The target is a hemerythrin-like domain-containing protein from Nitrosomonas.

Target sequence: MHAVQRQLHTDHYHLQRLLNCLSHEIDCYDYDSHENADLTVILSALDYVHDYPDKWHHPAEDVIFCKLQQKDVKECPLIEQLKSEHREILQATRTIYELFNMAAEDCIVPAYQLLETTRHYIALQRQHIHKENEYIYPLMNKVFTDQEWDAIENAVKIRNDPLFTRQSKKEYEMLYHYIFDLEAHKNH

Starting minibinder: SRVRAKLRELKRKVRERRERGMTEEDREELLRELEEVVEEMRREGIEPDDIHVTMTIFIYEIYKN

Predicted structure:
Amino acid sequence: MHAVQRQLHTDHYHLQRLLNCLSHEIDCYDYDSHENADLTVILSALDYVHDYPDKWHHPAEDVIFCKLQQKDVKECPLIEQLKSEHREILQATRTIYELFNMAAEDCIVPAYQLLETTRHYIALQRQHIHKENEYIYPLMNKVFTDQEWDAIENAVKIRNDPLFTRQSKKEYEMLYHYIFDLEAHKNH
Amino acid sequence: SRVRAKLRELKRKVRERRERGMTEEDREELLRELEEVVEEMRREGIEPDDIHVTMTIFIYEIYKN
């Protein structure tokens, strides 16, 4: 398996882990503790999503998907839909990011809006990843030659995940520890 | 409202100081100002959950690298 293929699969695995933690955090906010979803976790997760999946993973997929469409595969309509979903996900993330980056004139953020926009993002991203994993990634494995994969790797230039790495970027260290602790707690 | 105007000014201060490098003195000053605005939000009857979210966003931005 080529390095870019491994990276794309690994990104989906890591993103699903993040989405599970976000879903848990939102469920915790709802009423029992009243005190907290740890909103810092949600804010940090949205910064991460804007920094890496939106900036590298989806654009890299768009390059690959365009090359895949040039093969005239029967999945071309689904590929076009998935490229459109990249725009939809980016818009959802940008809207949330701008709201929490205090870009809005109001400066008071309704708690309901935070929770609902985050739930929407989680649902959208989960369904998107599922379709790619089920239908498109297996197709990619079949249709490209090694020479074509070499050209793809030169075009997309692999970027390291700033969160799920041996040493997370400083701004994501708390988020990484939260995910690790939450996953360890679930096993008990 | 006055609370919203104070929040917009605090937002401007946070962004300005982060661009030039935020010191511990900046963080202490900004947290103090935030605390004052939060108390004013309570007095104005703003929903507690909305106060909490807003406060957390400001704290996050003050300590964000």
């Amino acid at each position: 398996m080529h390095a870019v293929q491994r990276q794309l699969h690994t990104d989906h695995y890591h993103l699903q882990r993040l989405l599970n933690c976000l879903s848990h955090e939102i469920d915790c906010y709802d009423y029992d503790s009243h005190e907290n979803a740890d909103l810092t976790v949600i804010l940090s997760a949205l910064d991460y999503v804007h920094d890496y999946p939106d900036k590298w993973h989806h654009p890299a997929e768009d390059v690959i998907f365009c090359k895949l469409q040039q093969k005239d595969v029967k999945e071309c309509p689904l590929i076009e839909q998935l490229k459109s979903e990249h725009r939809e996900i980016l818009q959802a993330t940008r809207t949330i990011y701008e709201l929490f980056n205090m870009a809005a004139e109001d400066c008071i953020v309704p708690a309901y809006q935070l929770l609902e926009t985050t739930r929407h993002y989680i649902a959208l991203q989960r369904q998107h990843i599922h379709k790619e994993n089920e239908y498109i990634y297996p197709l990619m494995n079949k249709v490209f030659t090694d020479q074509e994969w070499d050209a793809i790797e030169n075009a997309v230039k692999i970027r390291n995940d700033p969160l799920f790495t041996r040493q997370s970027k400083k701004e994501y260290e708390m988020l990484y520890h939260y995910i690790f602790d939450l996953e360890a707690h679930k096993n008990h | 409202s006055r609370v919203r105007a104070k929040l917009r000014e605090l937002k401007r201060k946070v962004r300005e100081r982060r661009e030039r490098g935020m010191t511990e003195e900046d963080r202490e000053e900004l947290l103090r100002e935030l605390e004052e605005v939060v108390e004013e939000m309570r007095r104005e009857g703003i929903e507690p959950d909305d106060i909490h979210v807003t406060m957390t966003i400001f704290i996050y931005e003050i300590y964000k690298n």

All structures and binding effects described here came from computation, not measurement.

## Mutant 1: Y60K

The Y60K mutation severely compromised predicted affinity. In the binder's third helix, Y60 had rested against target T40, L43, S44 and D47, hydrogen bonding to D47. With lysine there, the binder could not be placed reliably. Lysine can pair with aspartate, but that apparently could not replace the packing of an aromatic ring. The starting design remained the incumbent, the best so far and the parent of the next mutant.

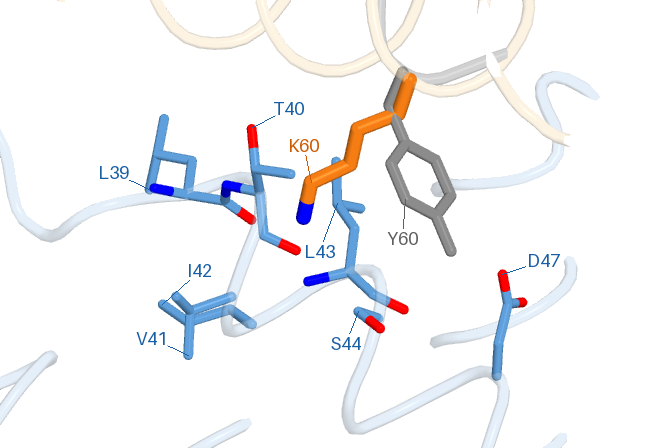
Y60K overlaid on the earlier pose near target T40, L43, S44 and D47, with the old side chain gray, the new one orange and target residues blue. Throughout, dashed lines are the polar contacts of just the one model drawn; only those that persist from model to model count as bonds in the text.

## Mutant 2: T54M and K64Y

Following T54M and K64Y, the target was predicted to be bound worse than by the incumbent. In helix 3, M54 touched target C107, I108 and V109 but lacked threonine's hydrogen bond to the V109 backbone. In the terminal loop, Y64 exchanged a salt bridge with target D47 for packing against T40 and M174. The new packing may not have repaid the lost polar bonds, and the pair was dropped.

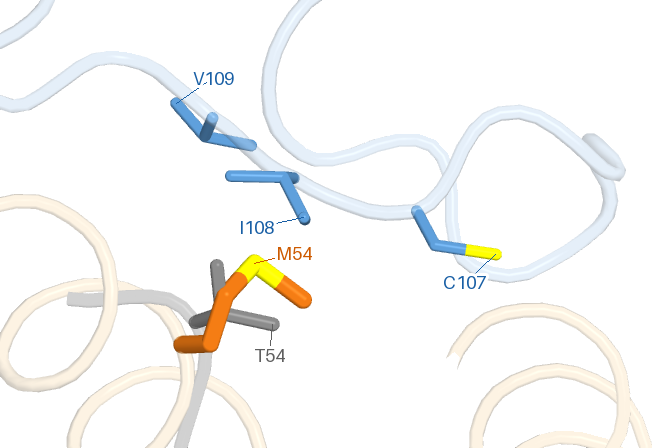
T54M beside target C107, I108 and V109.

## Mutant 3: R15Q and T54Y

Under R15Q and T54Y, the modelled interface became weaker. In helix 1, R15 had hydrogen bonded to the backbone of target N101 and M102, whereas the shorter glutamine found no lasting partner. Y54 bonded to the target backbone at C107 instead of V109. Both bulky replacements of T54 coincided with binder M41 leaving target I108, which suggested crowding, though neither was tested alone. The incumbent stood.

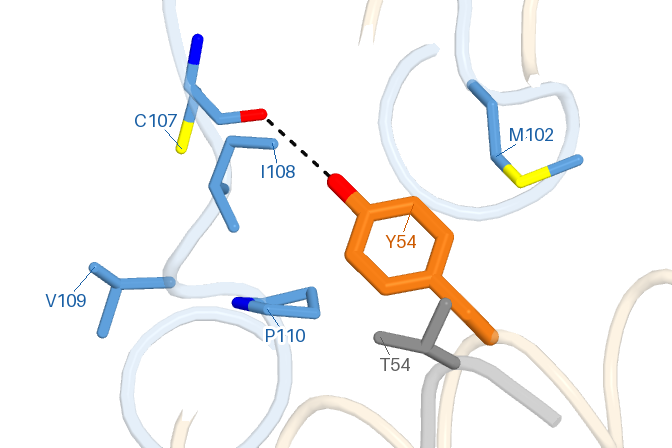
T54Y with target M102, C107, I108, V109 and P110.

## Mutant 4: N65E

N65E made essentially no difference to predicted complex formation. The binder's last residue had only grazed target K170 and E171, and glutamate settled against K170 without forming a salt bridge. Any attraction to the lysine may have been offset by its acidic neighbor. The mutation was not kept.

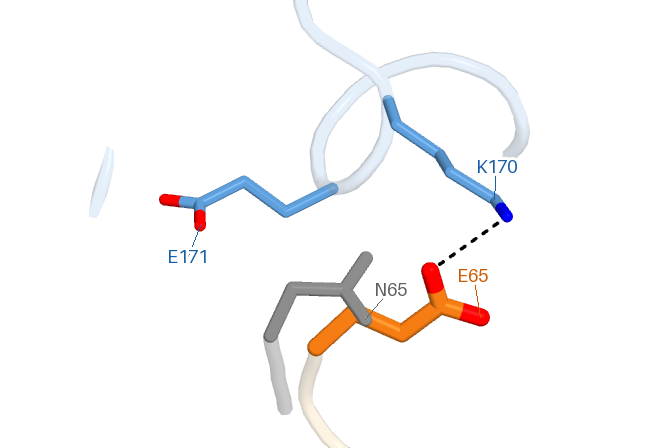
N65E near target K170 and E171.

## Mutant 5: E61P

For E61P, the computed result was much weaker binding. E61 had lain against target M102, and the mutant had no dependable bound position. Proline lacks the backbone NH needed for helical hydrogen bonding, so it probably distorted helix 3 right beside binder Y60. It was discarded.

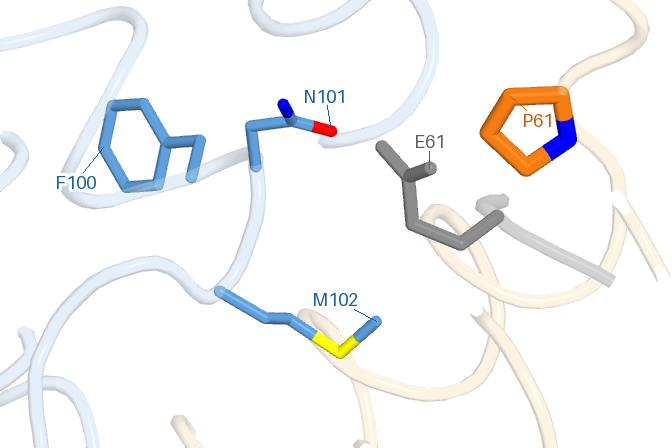
E61P overlaid on the earlier pose, with target F100, N101 and M102.

## Mutant 6: E61Q

The E61Q mutant seemed, in the prediction, to bind more strongly than the incumbent. Q61 still touched target M102, and now also packed against F100 and hydrogen bonded to its backbone. Glutamine is about the size of glutamate, but its neutral amide can donate a hydrogen bond to a backbone carbonyl, a likely reason for the gain. Elsewhere, binder D49 bonded to target Y29, and binder Y60 reached F100. This mutant became the incumbent.

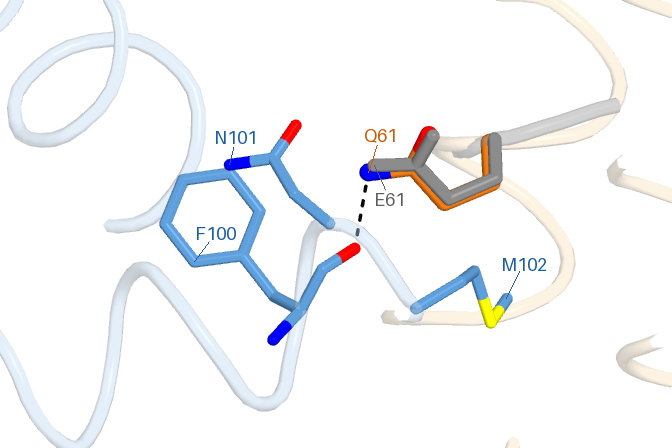
E61Q beside target F100, N101 and M102.

## Mutant 7: I57F and Q61R

Together, I57F and Q61R reduced predicted affinity. In helix 3, I57 had fitted among target L43, F100 and V109; phenylalanine met F100 and A104 instead, while R61 held no stable contact. The binder shifted, pulling its L7 away from target C107 and I108. An oversized ring, the loss of glutamine's hydrogen bond, or both could have been responsible. Neither mutation was retained.

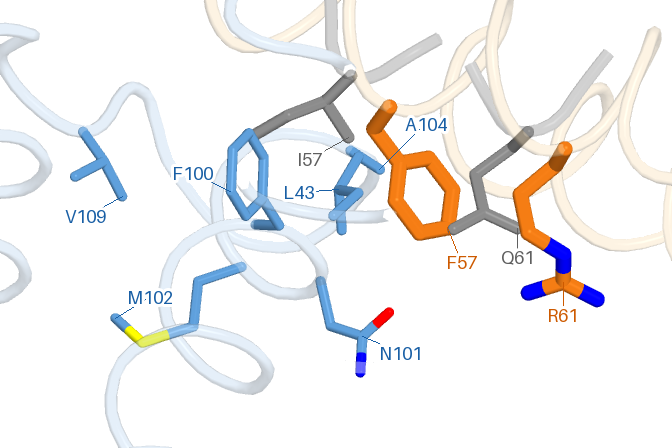
I57F and Q61R among target L43, F100, M102, A104 and V109.

## Mutant 8: P48K

After P48K, the target was expected to be bound about as well as by the incumbent. Near the start of helix 3, proline had only brushed target H34, and lysine formed a salt bridge with target E35. Such peripheral charge pairs compete with water and often add little, which may have applied here. P48 stayed.

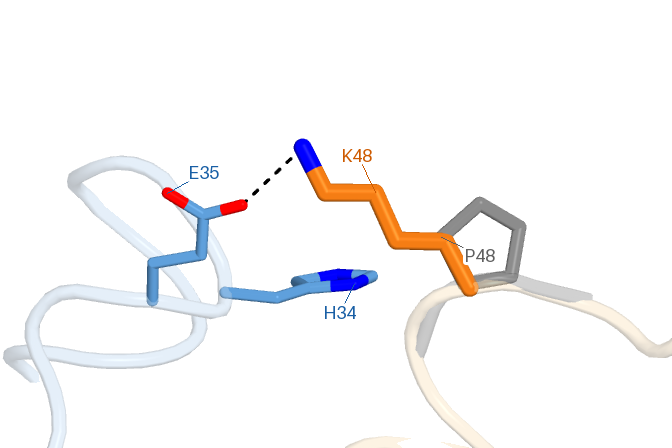
P48K near target H34 and E35.

## Mutant 9: M41I and D49M

With M41I and D49M, the modelled interface became neither stronger nor weaker. In helix 2, I41 lost methionine's contact with target I108. In helix 3, M49 replaced a hydrogen bond to target Y29 with packing against Y29 and A111. The salt bridge from binder R4 to target D106 also disappeared, while binder Q61 gained a bond to target N101. Gains and losses may have cancelled, and the incumbent was unchanged.

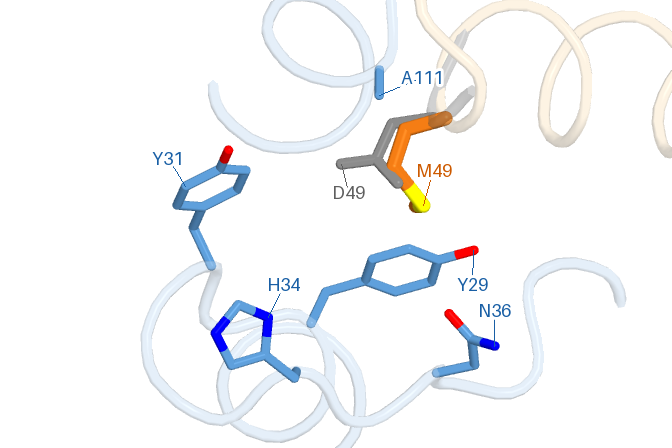
D49M with target Y29, H34 and A111.

## Mutant 10: R4W and N65Y

The consequence of R4W and N65Y was a predicted gain in complex formation. In helix 1, W4 gave up arginine's salt bridge with target D106 but stayed against I108, while Y65 leaned on target K170. Binder V14 also reached target M102, and binder Q61 bonded to target N101. Broad rings plausibly suited isoleucine and the hydrocarbon stem of lysine, although neither mutation could be credited alone. Both entered the new incumbent, alongside E61Q.

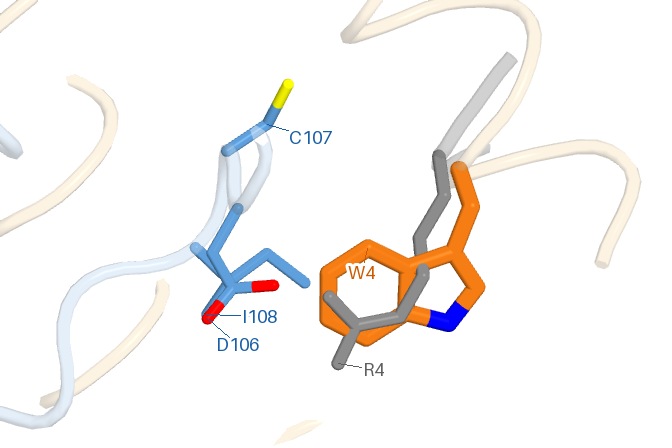
R4W beside target D106, C107 and I108.

## Mutant 11: K11F and I57F

Much weaker binding was computed for K11F with I57F. In helix 1, F11 preserved packing against target M102 and C107 but lost lysine's hydrogen bonds to the A104 and E105 backbone. F57 touched target L99 and F100, again giving up L43 and V109. Binder L7, V14 and D50 also lost contacts, as though the larger side chains held the surfaces apart. The pair was rejected.

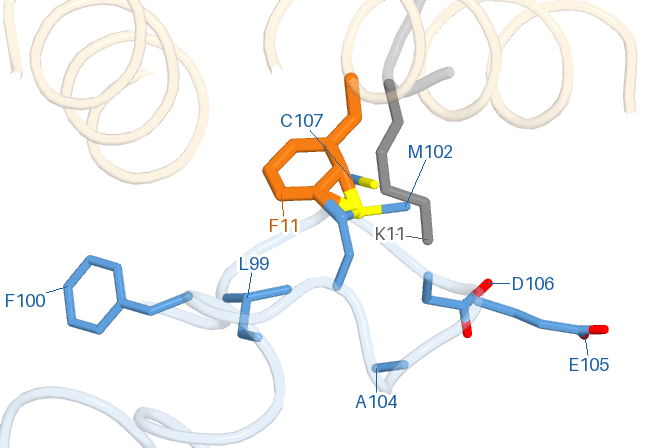
K11F near target M102, A104, E105 and C107.

## Mutant 12: L7I and K11A

The mutant carrying L7I and K11A appeared in the model to bind more strongly than the incumbent. In helix 1, I7 kept target I108 but left C107, and A11 kept only target M102. Other contacts vanished too, including the bond from binder T54 to target V109, so the contacts did not explain the gain. Alanine's preference for helices might have contributed. This mutant became the incumbent.

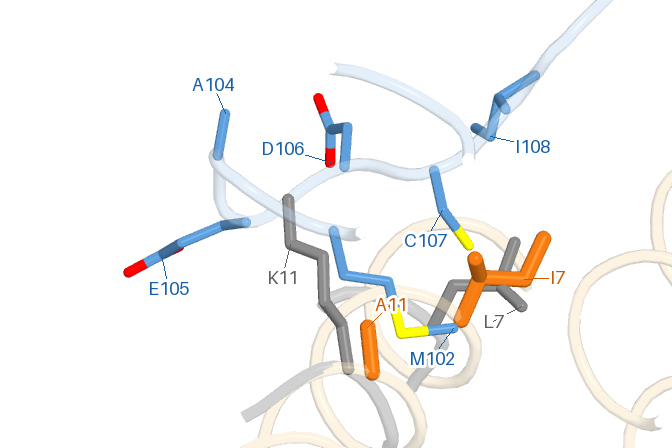
L7I and K11A with target M102, A104, E105, C107 and I108.

## Mutant 13: D50A and K64R

D50A and K64R sharply lowered predicted affinity. Early in helix 3, alanine removed the hydrogen bond from D50 to the backbone of target A111. R64 preserved the salt bridge with target D47 but lost lysine's bond to N101. The binder moved, and its V53 and I57 both left target V109. The lost bonds may have held the helix in register, though their separate roles were unresolved. Both mutations were dropped.

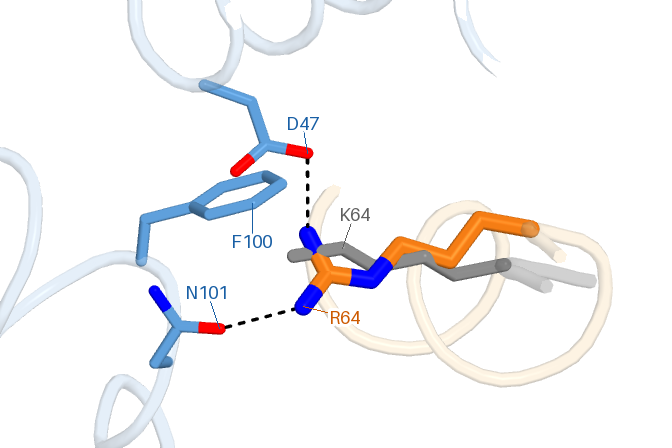
K64R beside target D47, F100 and N101.

## Mutant 14: Y60T

Following Y60T, the target was predicted to be bound far worse than by the incumbent. Y60 had spanned target T40, L43, S44, D47 and F100, and with threonine no reliable complex emerged. Threonine also carries a hydroxyl, but was probably too short to cover this surface and bond to D47. Tyrosine stayed.

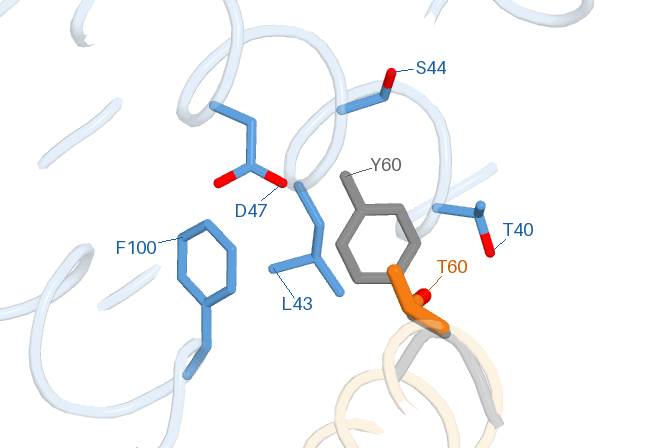
Y60T overlaid on the earlier pose, with target T40, L43, S44, D47 and F100.

## Mutant 15: Q61D

Under Q61D, the modelled interface became much weaker. Q61 had hydrogen bonded to target N101 and the F100 backbone while touching M102; aspartate merely skimmed F100. Binder Y60 and K64 also lost their respective contacts with F100 and N101. Aspartate seemed to combine glutamate's inability to donate a hydrogen bond with too short a reach, and it was not adopted.

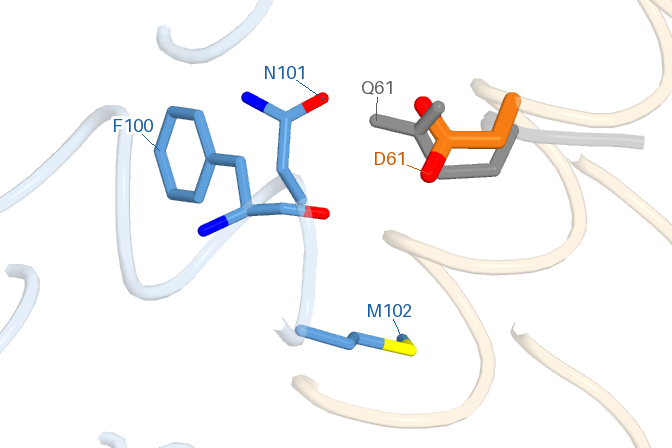
Q61D near target F100, N101 and M102.

## Mutant 16: Q61M and Y65R

Q61M and Y65R brought a large predicted loss in complex formation. M61 lay against target F100 and N101 without glutamine's hydrogen bonds, while R65 kept target K170 but lost E171. The result fitted a need for the amide at position 61, although repulsion between R65 and K170 could also have mattered. The incumbent held.

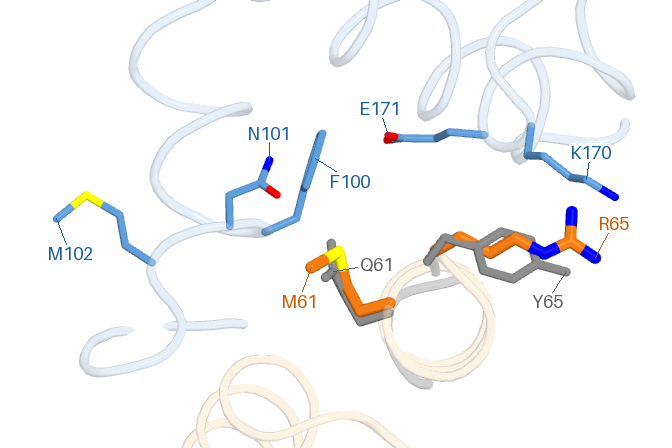
Q61M and Y65R with target F100, N101, M102, K170 and E171.

## The resulting design

The best design was mutant 12, which carried R4W, L7I, K11A, E61Q and N65Y. It was predicted to bind far better than the start, with a confidently modelled interface.

Final sequence: SRVWAKIRELARKVRERRERGMTEEDREELLRELEEVVEEMRREGIEPDDIHVTMTIFIYQIYKY

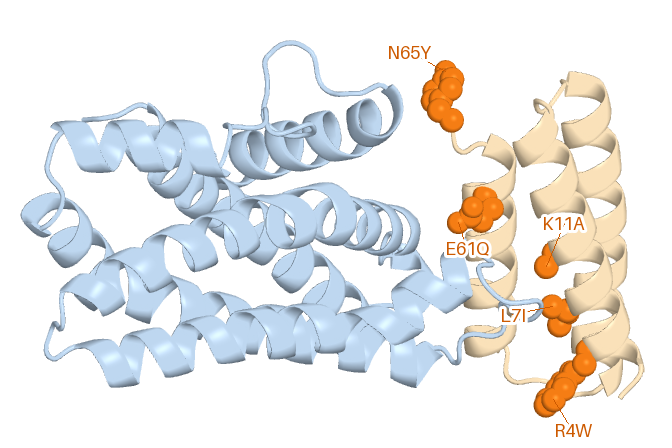
The whole final complex, with the target pale blue, the binder pale orange and side chains that differ from the start as orange spheres.

The predictions favored an interface carried by binder helix 3. The clearest preferences were tyrosine at 60, covering the target surface from T40 to D47, and glutamine at 61, offering a neutral amide to target N101 and the F100 backbone. Compact hydrophobic side chains at 53 and 57 met the patch around target V109. Paired mutations suggested keeping aspartate at 50 for the target A111 backbone, threonine at 54, and lysine at 64 for target D47 and N101.

Around this core, the favored binder had aromatics at 4 and 65, facing target I108 and K170 respectively, with isoleucine at 7, alanine at 11 and arginine at 15, all judged only in pairs. New charges at 48 or 65 alone offered no predicted benefit. The predictions argued against removing the ring at 60, placing proline or an acid at 61 and, less certainly, adding bulk at 11, 54 or 57.